Engineer: The target is a DUF2284 domain-containing protein from Bacteroidales.

Target sequence: MSIYTVENFTSDITVEGYIAEFRDELHFLELCKQCTNYGKSWGCPPFDFDTESFLRQYKYAHLMATKIIPEDKDIPIEYTQKLILPERIRIESELLDMERKYGGRSFAYIGKCLHCSDNECTRNCGTPCRHPEKVRPSLEAFGFDIAKTLSELFNIELLWGKDGKLPEYLVLVSGFFHNEYELCNIAY

Starting minibinder: GNLPPLNFNKFAKKYSREDAKKALKFLEEIFGEKTISKLKKAAEKGDLETVEEEADWLQDEYGEEAHAGFAQFLLARKVIKVYVKNQ

Modelled complex:
């Protein structure tokens, strides 16, 4: 008996195009400053490097949307992390496998880091990340508009909960930036 | 569908009491009145520390994904925080 179903979608776009149409660095950085992880996780801003130059070393963005549809329509909102954790683990493994196979750089979905316990991130002590080979920032952390990404590139409306219950579906958005033309089907 | 998105100026240095009430109502509609009750009371009393603790708890325990439109959640908590800070 499955407690949810999953629908997976992909969309390919040039990094130049994705930056031009979907990135608003100042807007999203201002919002990120309100997040519990700001300055406290190595996967979150502020970053100590030029993020635009980092992104532009890649030509193509392979974007992934993972739509999670609970079977029970009355699931309380506090069960979200337990419901989505298996998909987070699977997506992380797939993205890191793509890095090994093709080179490039993964961008995770928004959420807490999976690799250290809360309050044990070494950013809080000023020392390097313990898991640099696995930890990947989200697209949102780099200033990408996820609601716009979903609506314009995936034709998926981003939903939020109501009255303490999960929405009809949850969506995780992640990406893989790379230079392998044959990986993507970008229309001319 | 969804509730209408919040349209606050995210770069504002001050927010009104009515702005804070709208932000709190937005969170209440998503999470339910009981879940937001402590945050509402803290904001009314001007208790900034409790406002921050409750907002952190909502983010950490209920998951950013549960309130899709996470940018909207962050905007709401900023409005509430700035309002309370300026009391």
């Amino acid at each position: 008996m499955s407690i949810y179903t999953v629908e997976n979608f992909t969309s390919d776009i040039t990094v130049e195009g994705y930056i031009a149409e979907f990135r608003d660095e100042l807007h999203f950085l201002e919002l990120c400053k309100q997040c519990t992880n700001y300055g406290k996780s190595w996967g979150c801003p502020p970053f100590d490097f030029d993020t635009e130059s980092f992104l532009r070393q890649y030509k193509y963005a392979h974007l992934m949307a993972t739509k999670i549809i609970p079977e029970d329509k009355d699931i309380p909102i506090e069960y979200t992390q337990k419901l989505i954790l298996p998909e987070r683990i699977r997506i992380e493994s797939e993205l890191l496998d793509m890095e090994r196979k093709y080179g490039g750089r993964s961008f995770a979905y928004i959420g807490k880091c999976l690799h250290c316990s809360d309050n044990e991130c070494t950013r809080n002590c000023g020392t390097p990340c313990r898991h640099p080979e696995k930890v990947r920032p989200s697209l949102e952390a780099f200033g990408f508009d996820i609601a716009k990404t979903l609506s314009e590139l995936f034709n998926i409306e981003l939903l939020w909960g109501k009255d303490g219950k999960l929405p009809e579906y949850l969506v995780l958005v992640s990406g893989f930036f790379h230079n392998e033309y044959e990986l993507c089907n970008i229309a001319y | 569908g969804n509730l209408p998105p919040l349209n606050f100026n995210k770069f504002a240095k001050k927010y009104s009491r009515e702005d804070a009430k709208k932000a709190l109502k937005f969170l209440e509609e998503i999470f339910g009145e009981k879940t937001i009750s402590k945050l509402k009371k803290a904001a009314e009393k001007g208790d900034l520390e409790t406002v921050e603790e409750e907002a952190d708890w909502l983010q950490d325990e209920y998951g950013e994904e549960a309130h899709a439109g996470f940018a909207q959640f962050l905007l709401a908590r900023k409005v509430i925080k700035v309002y309370v800070k300026n009391q």

Analyst: All structures and outcomes here are computed, with the effect of each mutation inferred from a modelled interface rather than measured.

Engineer: The first candidate changes the binder's Gly69 to Gln and Leu74 to Ile. Gly69, in a loop, grazes target Leu158 and Trp160, while helical Leu74 rests on target Leu31, Gln34 and Cys35. What happens?

Analyst: The pair is predicted to be deleterious and is dropped. Gln69 packs against Trp160, and Ile74 keeps the same partners. Losing glycine's flexibility or putting a beta-branched residue in a helix could be responsible.

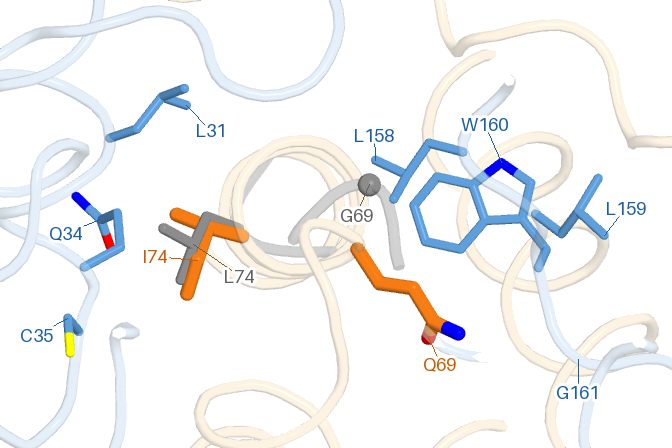
Leu74 to Ile and Gly69 to Gln near target Leu31, Gln34, Cys35 and Trp160, with old side chains gray, new ones orange and target residues blue. The close-ups each come from a single predicted structure, whose polar contacts are dashed; the text goes by what most predictions agree on, which may be fewer bonds.

Engineer: What about Phe26 to Ile, Gln59 to Thr and Arg77 to His? Phe26 lies against target Trp160, Gln59 touches target Cys35 and hydrogen-bonds to Thr36, and Arg77 bonds to the backbone of target Gln34.

Analyst: The predicted effect is strongly negative, so the baseline stands. No reliable binding arrangement emerges. All three replacements are smaller and may fall short of their partners.

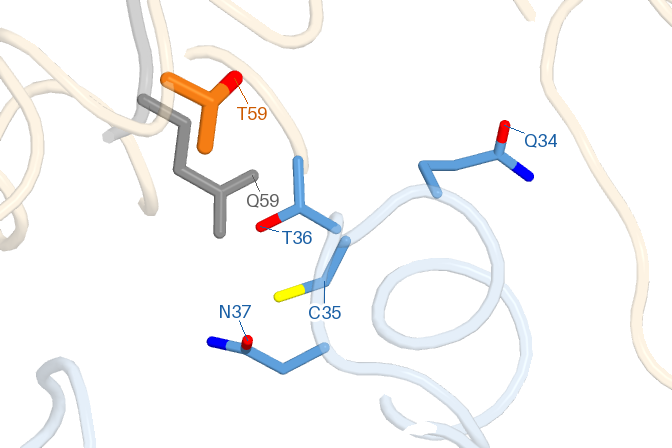
Gln59 to Thr near target Cys35 and Thr36, with the candidate overlaid on the earlier pose.

Engineer: Take Lys10 to Asn with Lys78 to Leu. Loop residue Lys10 hydrogen-bonds to target His27, while helical Lys78 forms a salt bridge with target Glu30 and touches Gln34.

Analyst: The modelled interface improves, and this becomes the baseline. Asn10 keeps the His27 bond, and Leu78 still contacts Gln34. The salt bridge is evidently dispensable, though neither mutation can be credited alone.

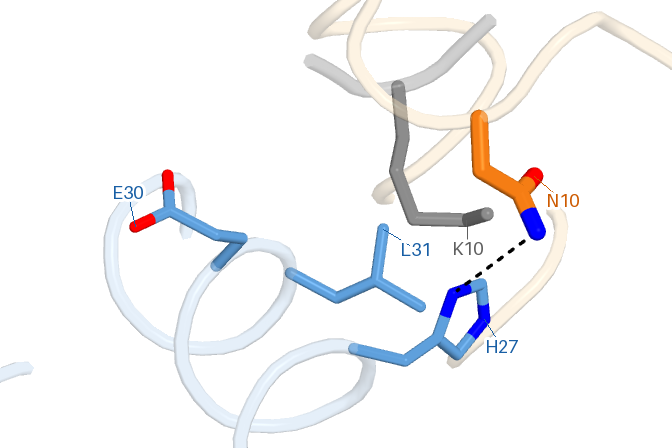
Lys10 to Asn beside target His27, Glu30 and Leu31.

Engineer: And Gln59 to Tyr with Lys81 to Glu? These helical residues hydrogen-bond to target Thr36 and Gln34, respectively.

Analyst: They are predicted to be highly deleterious and are discarded. The model cannot place the binder with confidence. Tyrosine may crowd the Thr36 loop, and glutamate cannot donate a hydrogen bond as lysine does.

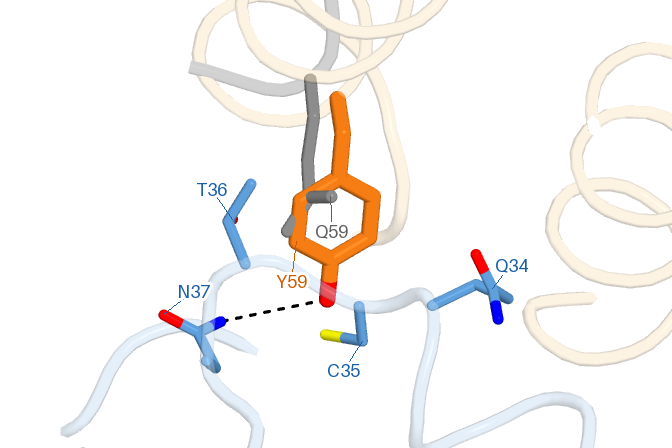
Gln59 to Tyr beside target Cys35, Thr36 and Asn37.

Engineer: How does Glu64 to Asp fare? This helical glutamate hydrogen-bonds to target Asn37 and touches Gly111.

Analyst: It is predicted to be neutral, leaving the baseline unchanged. The shorter aspartate has no consistent partner, suggesting that those contacts contribute little.

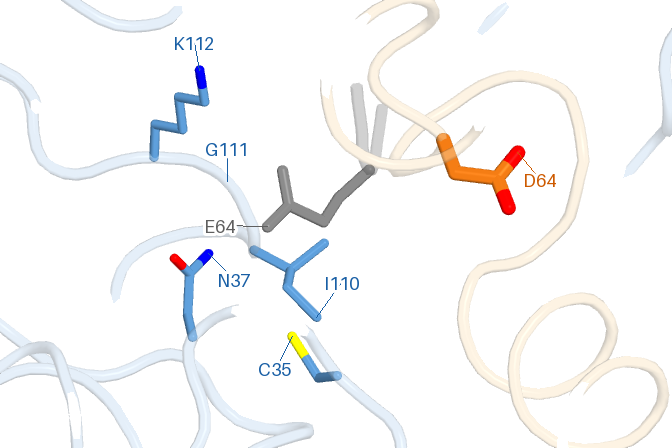
Glu64 to Asp near target Asn37 and Gly111.

Engineer: Consider Arg77 to Leu, Leu78 to Met and Lys81 to Arg. All three sit on the binder's last helix and contact target Gln34, with Arg77 and Lys81 making hydrogen bonds.

Analyst: The modelled interface deteriorates, so none is kept. Met78 also reaches target Leu31, and Arg81 adds a bond to the Gln34 backbone, but Leu77 loses contact. Binder Asn2 and Pro5 also leave target Trp160. Losing the donor at position 77 is one plausible cause.

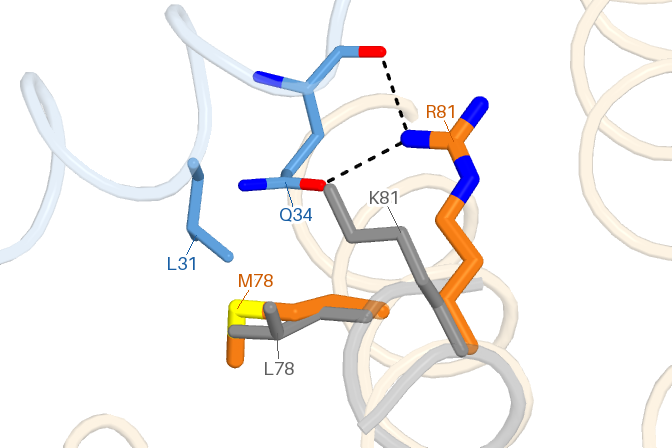
Leu78 to Met and Lys81 to Arg beside target Leu31 and Gln34.

Engineer: Suppose we combine Phe11 to Leu, Leu78 to Val and Lys81 to Arg. Phe11, in a loop, covers target His27, Glu30 and Leu31, and the other two meet target Gln34.

Analyst: The predicted effect is sharply negative, and the baseline stays. Leu11 retains only Glu30, while Val78 and Arg81 still reach Gln34. Valine is a poor helix former, but the contacts do not establish why the drop is so large.

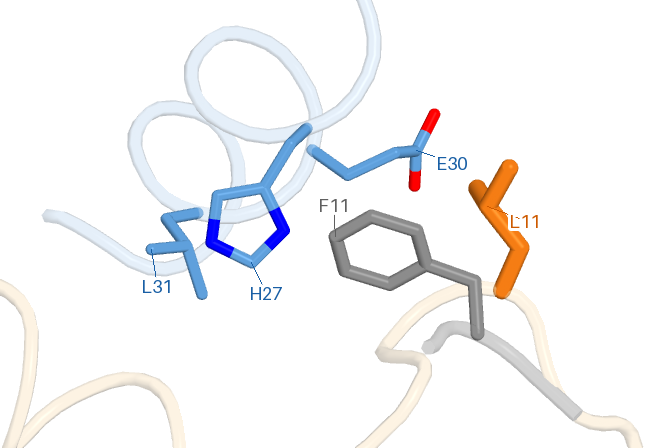
Phe11 to Leu against target His27, Glu30 and Leu31.

Engineer: What of Phe11 to Lys with Phe31 to Tyr? Phe11 covers that same patch, and Phe31, in the first helix, leans on target Ile77.

Analyst: The modelled interface is essentially unchanged, and neither is adopted. Lys11 only brushes target Leu26, while Tyr31 keeps Ile77. Unless the tyrosine compensates, Phe11's packing is expendable, so its loss probably does not explain the previous result.

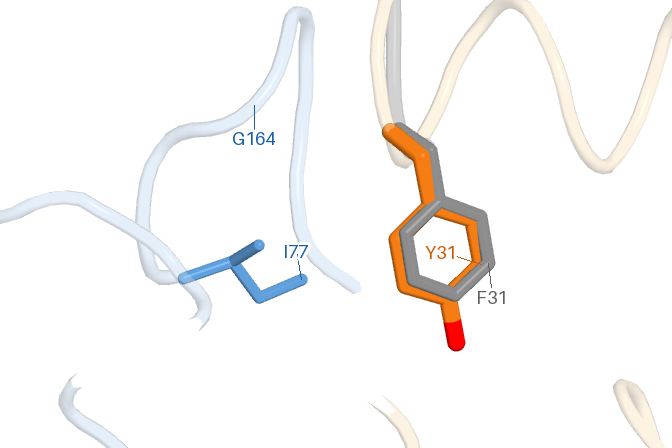
Phe31 to Tyr near target Ile77 and Gly164.

Engineer: How about Asp56 to Leu? The aspartate, in the third helix, sits against target Thr36.

Analyst: That is predicted to be deleterious, so Asp56 stays. Leucine makes only glancing contact with Thr36. A small polar side chain probably suits this hydroxyl-bearing loop better.

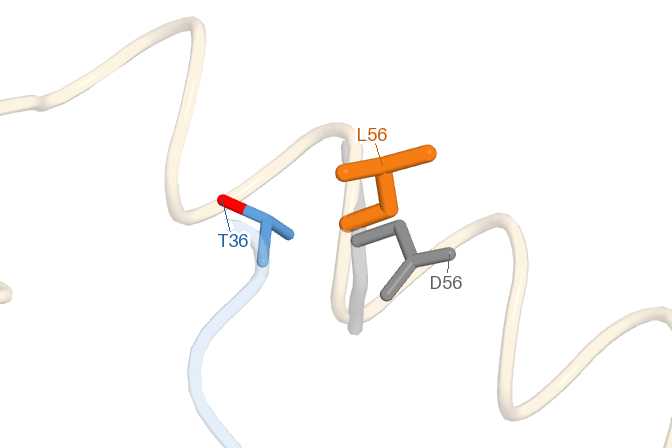
Asp56 to Leu beside target Thr36.

Engineer: And Glu65 to Ala? In the baseline, this helical glutamate rests on target Ile110 and Gly111.

Analyst: The predicted effect is positive, and Ala65 joins the baseline. It packs against target Ile77 instead, while binder Glu64 gains a salt bridge with target Arg88. A small nonpolar group likely fits these hydrophobic surroundings better than a carboxylate.

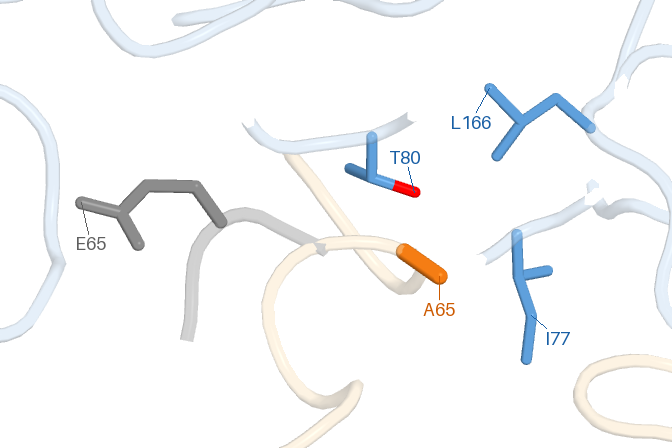
Glu65 to Ala near target Ile77, Thr80 and Leu166, with the old binder overlaid on the new pose.

Engineer: What follows from Asp56 to His and Lys81 to Gln? Asp56 touches target Thr36, and Lys81 hydrogen-bonds to target Gln34.

Analyst: The modelled interface deteriorates badly, and both are set aside. Each new residue only skims its partner, and binder Asp60 loses its bond to Thr36. Loosening two neighboring attachments at once may explain the size of the loss.

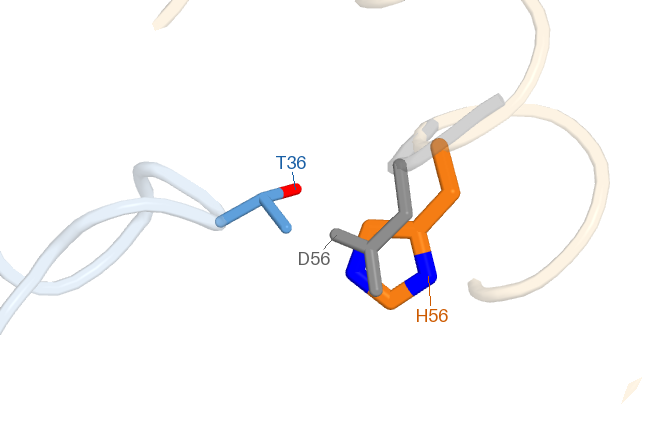
Asp56 to His beside target Thr36.

Engineer: Take Phe70 to Ile. This ring in the last helix contacts target Cys35 and Ile110.

Analyst: The mutation is predicted to be deleterious, and phenylalanine is retained. Ile70 has no stable contact, and binder Ala68 loses its backbone bond to target Val171. Spanning this gap apparently takes the ring's reach as well as hydrophobicity.

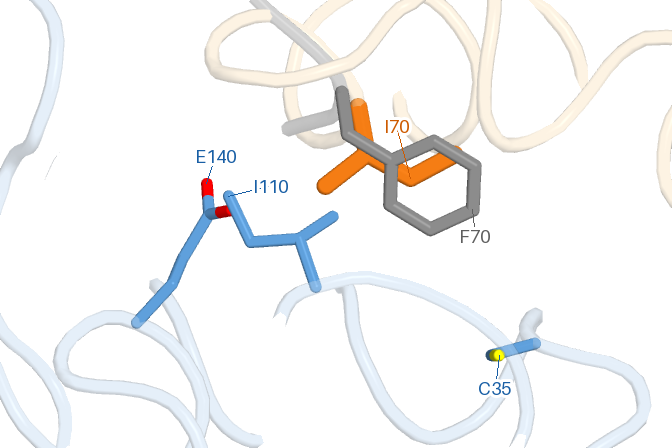
Phe70 to Ile near target Cys35 and Ile110.

Engineer: What about His67 to Lys with Gln72 to Ile? Loop residue His67 hydrogen-bonds to the backbones of target Leu159 and Val171 and lies against Leu170. Gln72 touches target Trp160.

Analyst: The predicted effect is very negative, so the baseline holds. Lys67 and Ile72 still touch Leu170 and Trp160, respectively, but the histidine's bonds vanish and the binder shifts. The rigid imidazole may fix its position, although Ile72 could share the blame.

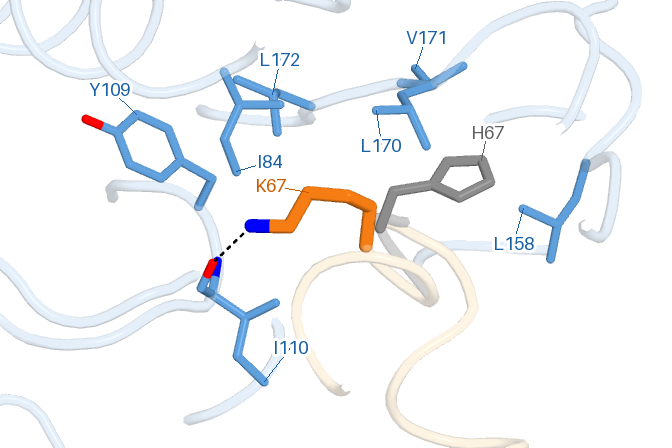
His67 to Lys near target Leu158, Leu170 and Val171.

Engineer: And Ala65 to Gly, where the methyl group meets target Ile77?

Analyst: The modelled interface deteriorates, so alanine remains. Gly65 gains a backbone bond to target Gly111 but gives up Ile77, and binder Asp60 loses its bond to target Thr36. Alanine probably offers both useful packing and a steadier helix.

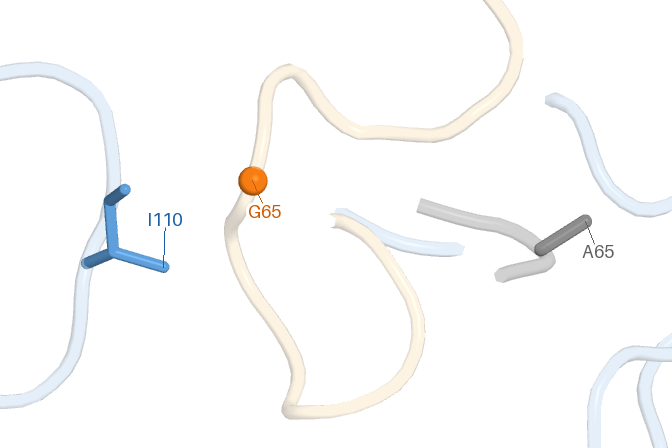
Ala65 to Gly near target Ile110, with the old binder overlaid on the new pose.

Engineer: Consider Pro5 to Leu, Thr35 to Ile and Arg77 to Lys. Loop residue Pro5 and helical Thr35 have no consistent partners, while Arg77 touches target Gln34 and bonds to its backbone.

Analyst: Together they are predicted to be beneficial, and they enter the baseline. Leu5 packs against target Ala147, Ile35 grazes target Ile77, and Lys77 preserves the Gln34 contacts. Added hydrophobic contact may outweigh the loss of binder Glu64's salt bridge, but no mutation is isolated.

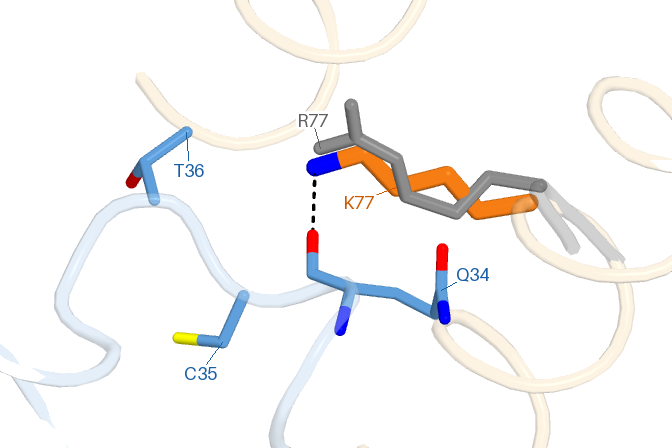
Arg77 to Lys beside target Gln34, Cys35 and Thr36.

Engineer: How do Leu3 to Tyr and Gln59 to Asp fare? Leu3, in the opening loop, packs against target Trp160 and bonds to it through its backbone. Gln59 touches target Cys35 and bonds to Thr36's backbone and side chain.

Analyst: The predicted effect is negative, and neither is kept. Tyr3 leaves Trp160 for target Ala147, which binder Leu5 no longer touches. Asp59 keeps the Thr36 backbone bond but loses the side-chain bond and Cys35. Either rearrangement could be the cause.

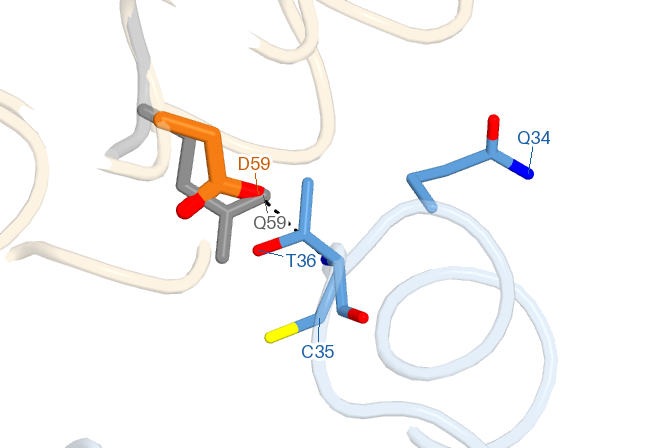
Gln59 to Asp beside target Cys35 and Thr36.

Engineer: Which design is best overall?

Analyst: The one carrying Pro5 to Leu, Lys10 to Asn, Thr35 to Ile, Glu65 to Ala, Arg77 to Lys and Lys78 to Leu. Its modelled interface is confident and much better than the starting one.

Final sequence: GNLPLLNFNNFAKKYSREDAKKALKFLEEIFGEKIISKLKKAAEKGDLETVEEEADWLQDEYGEAAHAGFAQFLLAKLVIKVYVKNQ

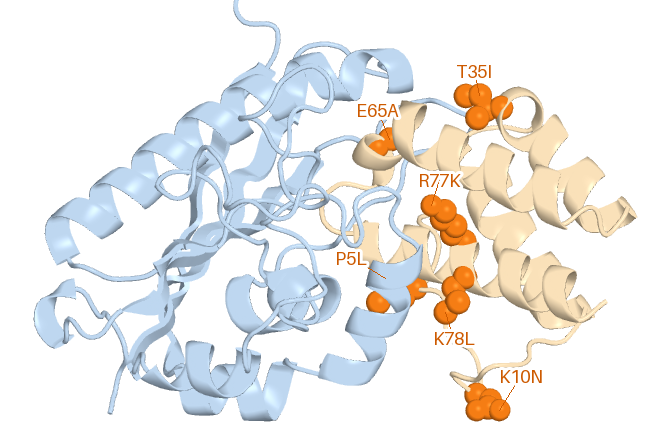
The final complex, with the target pale blue, the binder pale orange and side chains that differ from the start as orange spheres.

Engineer: What does this target want from a binder?

Analyst: The predictions favor polar partners along target Gln34 to Thr36: the binder's Asp56, Gln59 and Asp60, with long hydrogen-bond donors at 77 and 81. Every candidate replacing Gln59 or Lys81 fares worse, though always with other mutations present.

They also favor well-fitted nonpolar groups. The clearest cases are binder Phe70 against target Cys35 and Ile110, and Ala65 against target Ile77. Binder Leu74 and Leu75 cover target Leu31, while binder Leu3, Phe26, Ile30 and Gln72 surround target Trp160. Binder His67 and Ala68 appear to hold the pose through bonds to the target's backbone at Val171.

The models argue against leucine or histidine at binder position 56, glutamate or glycine at 65, and isoleucine at 70. Salt bridges to target Glu30 or Arg88 seem optional, and are probably not worth sacrificing close packing or the hydrogen bonds to target Gln34 and Thr36.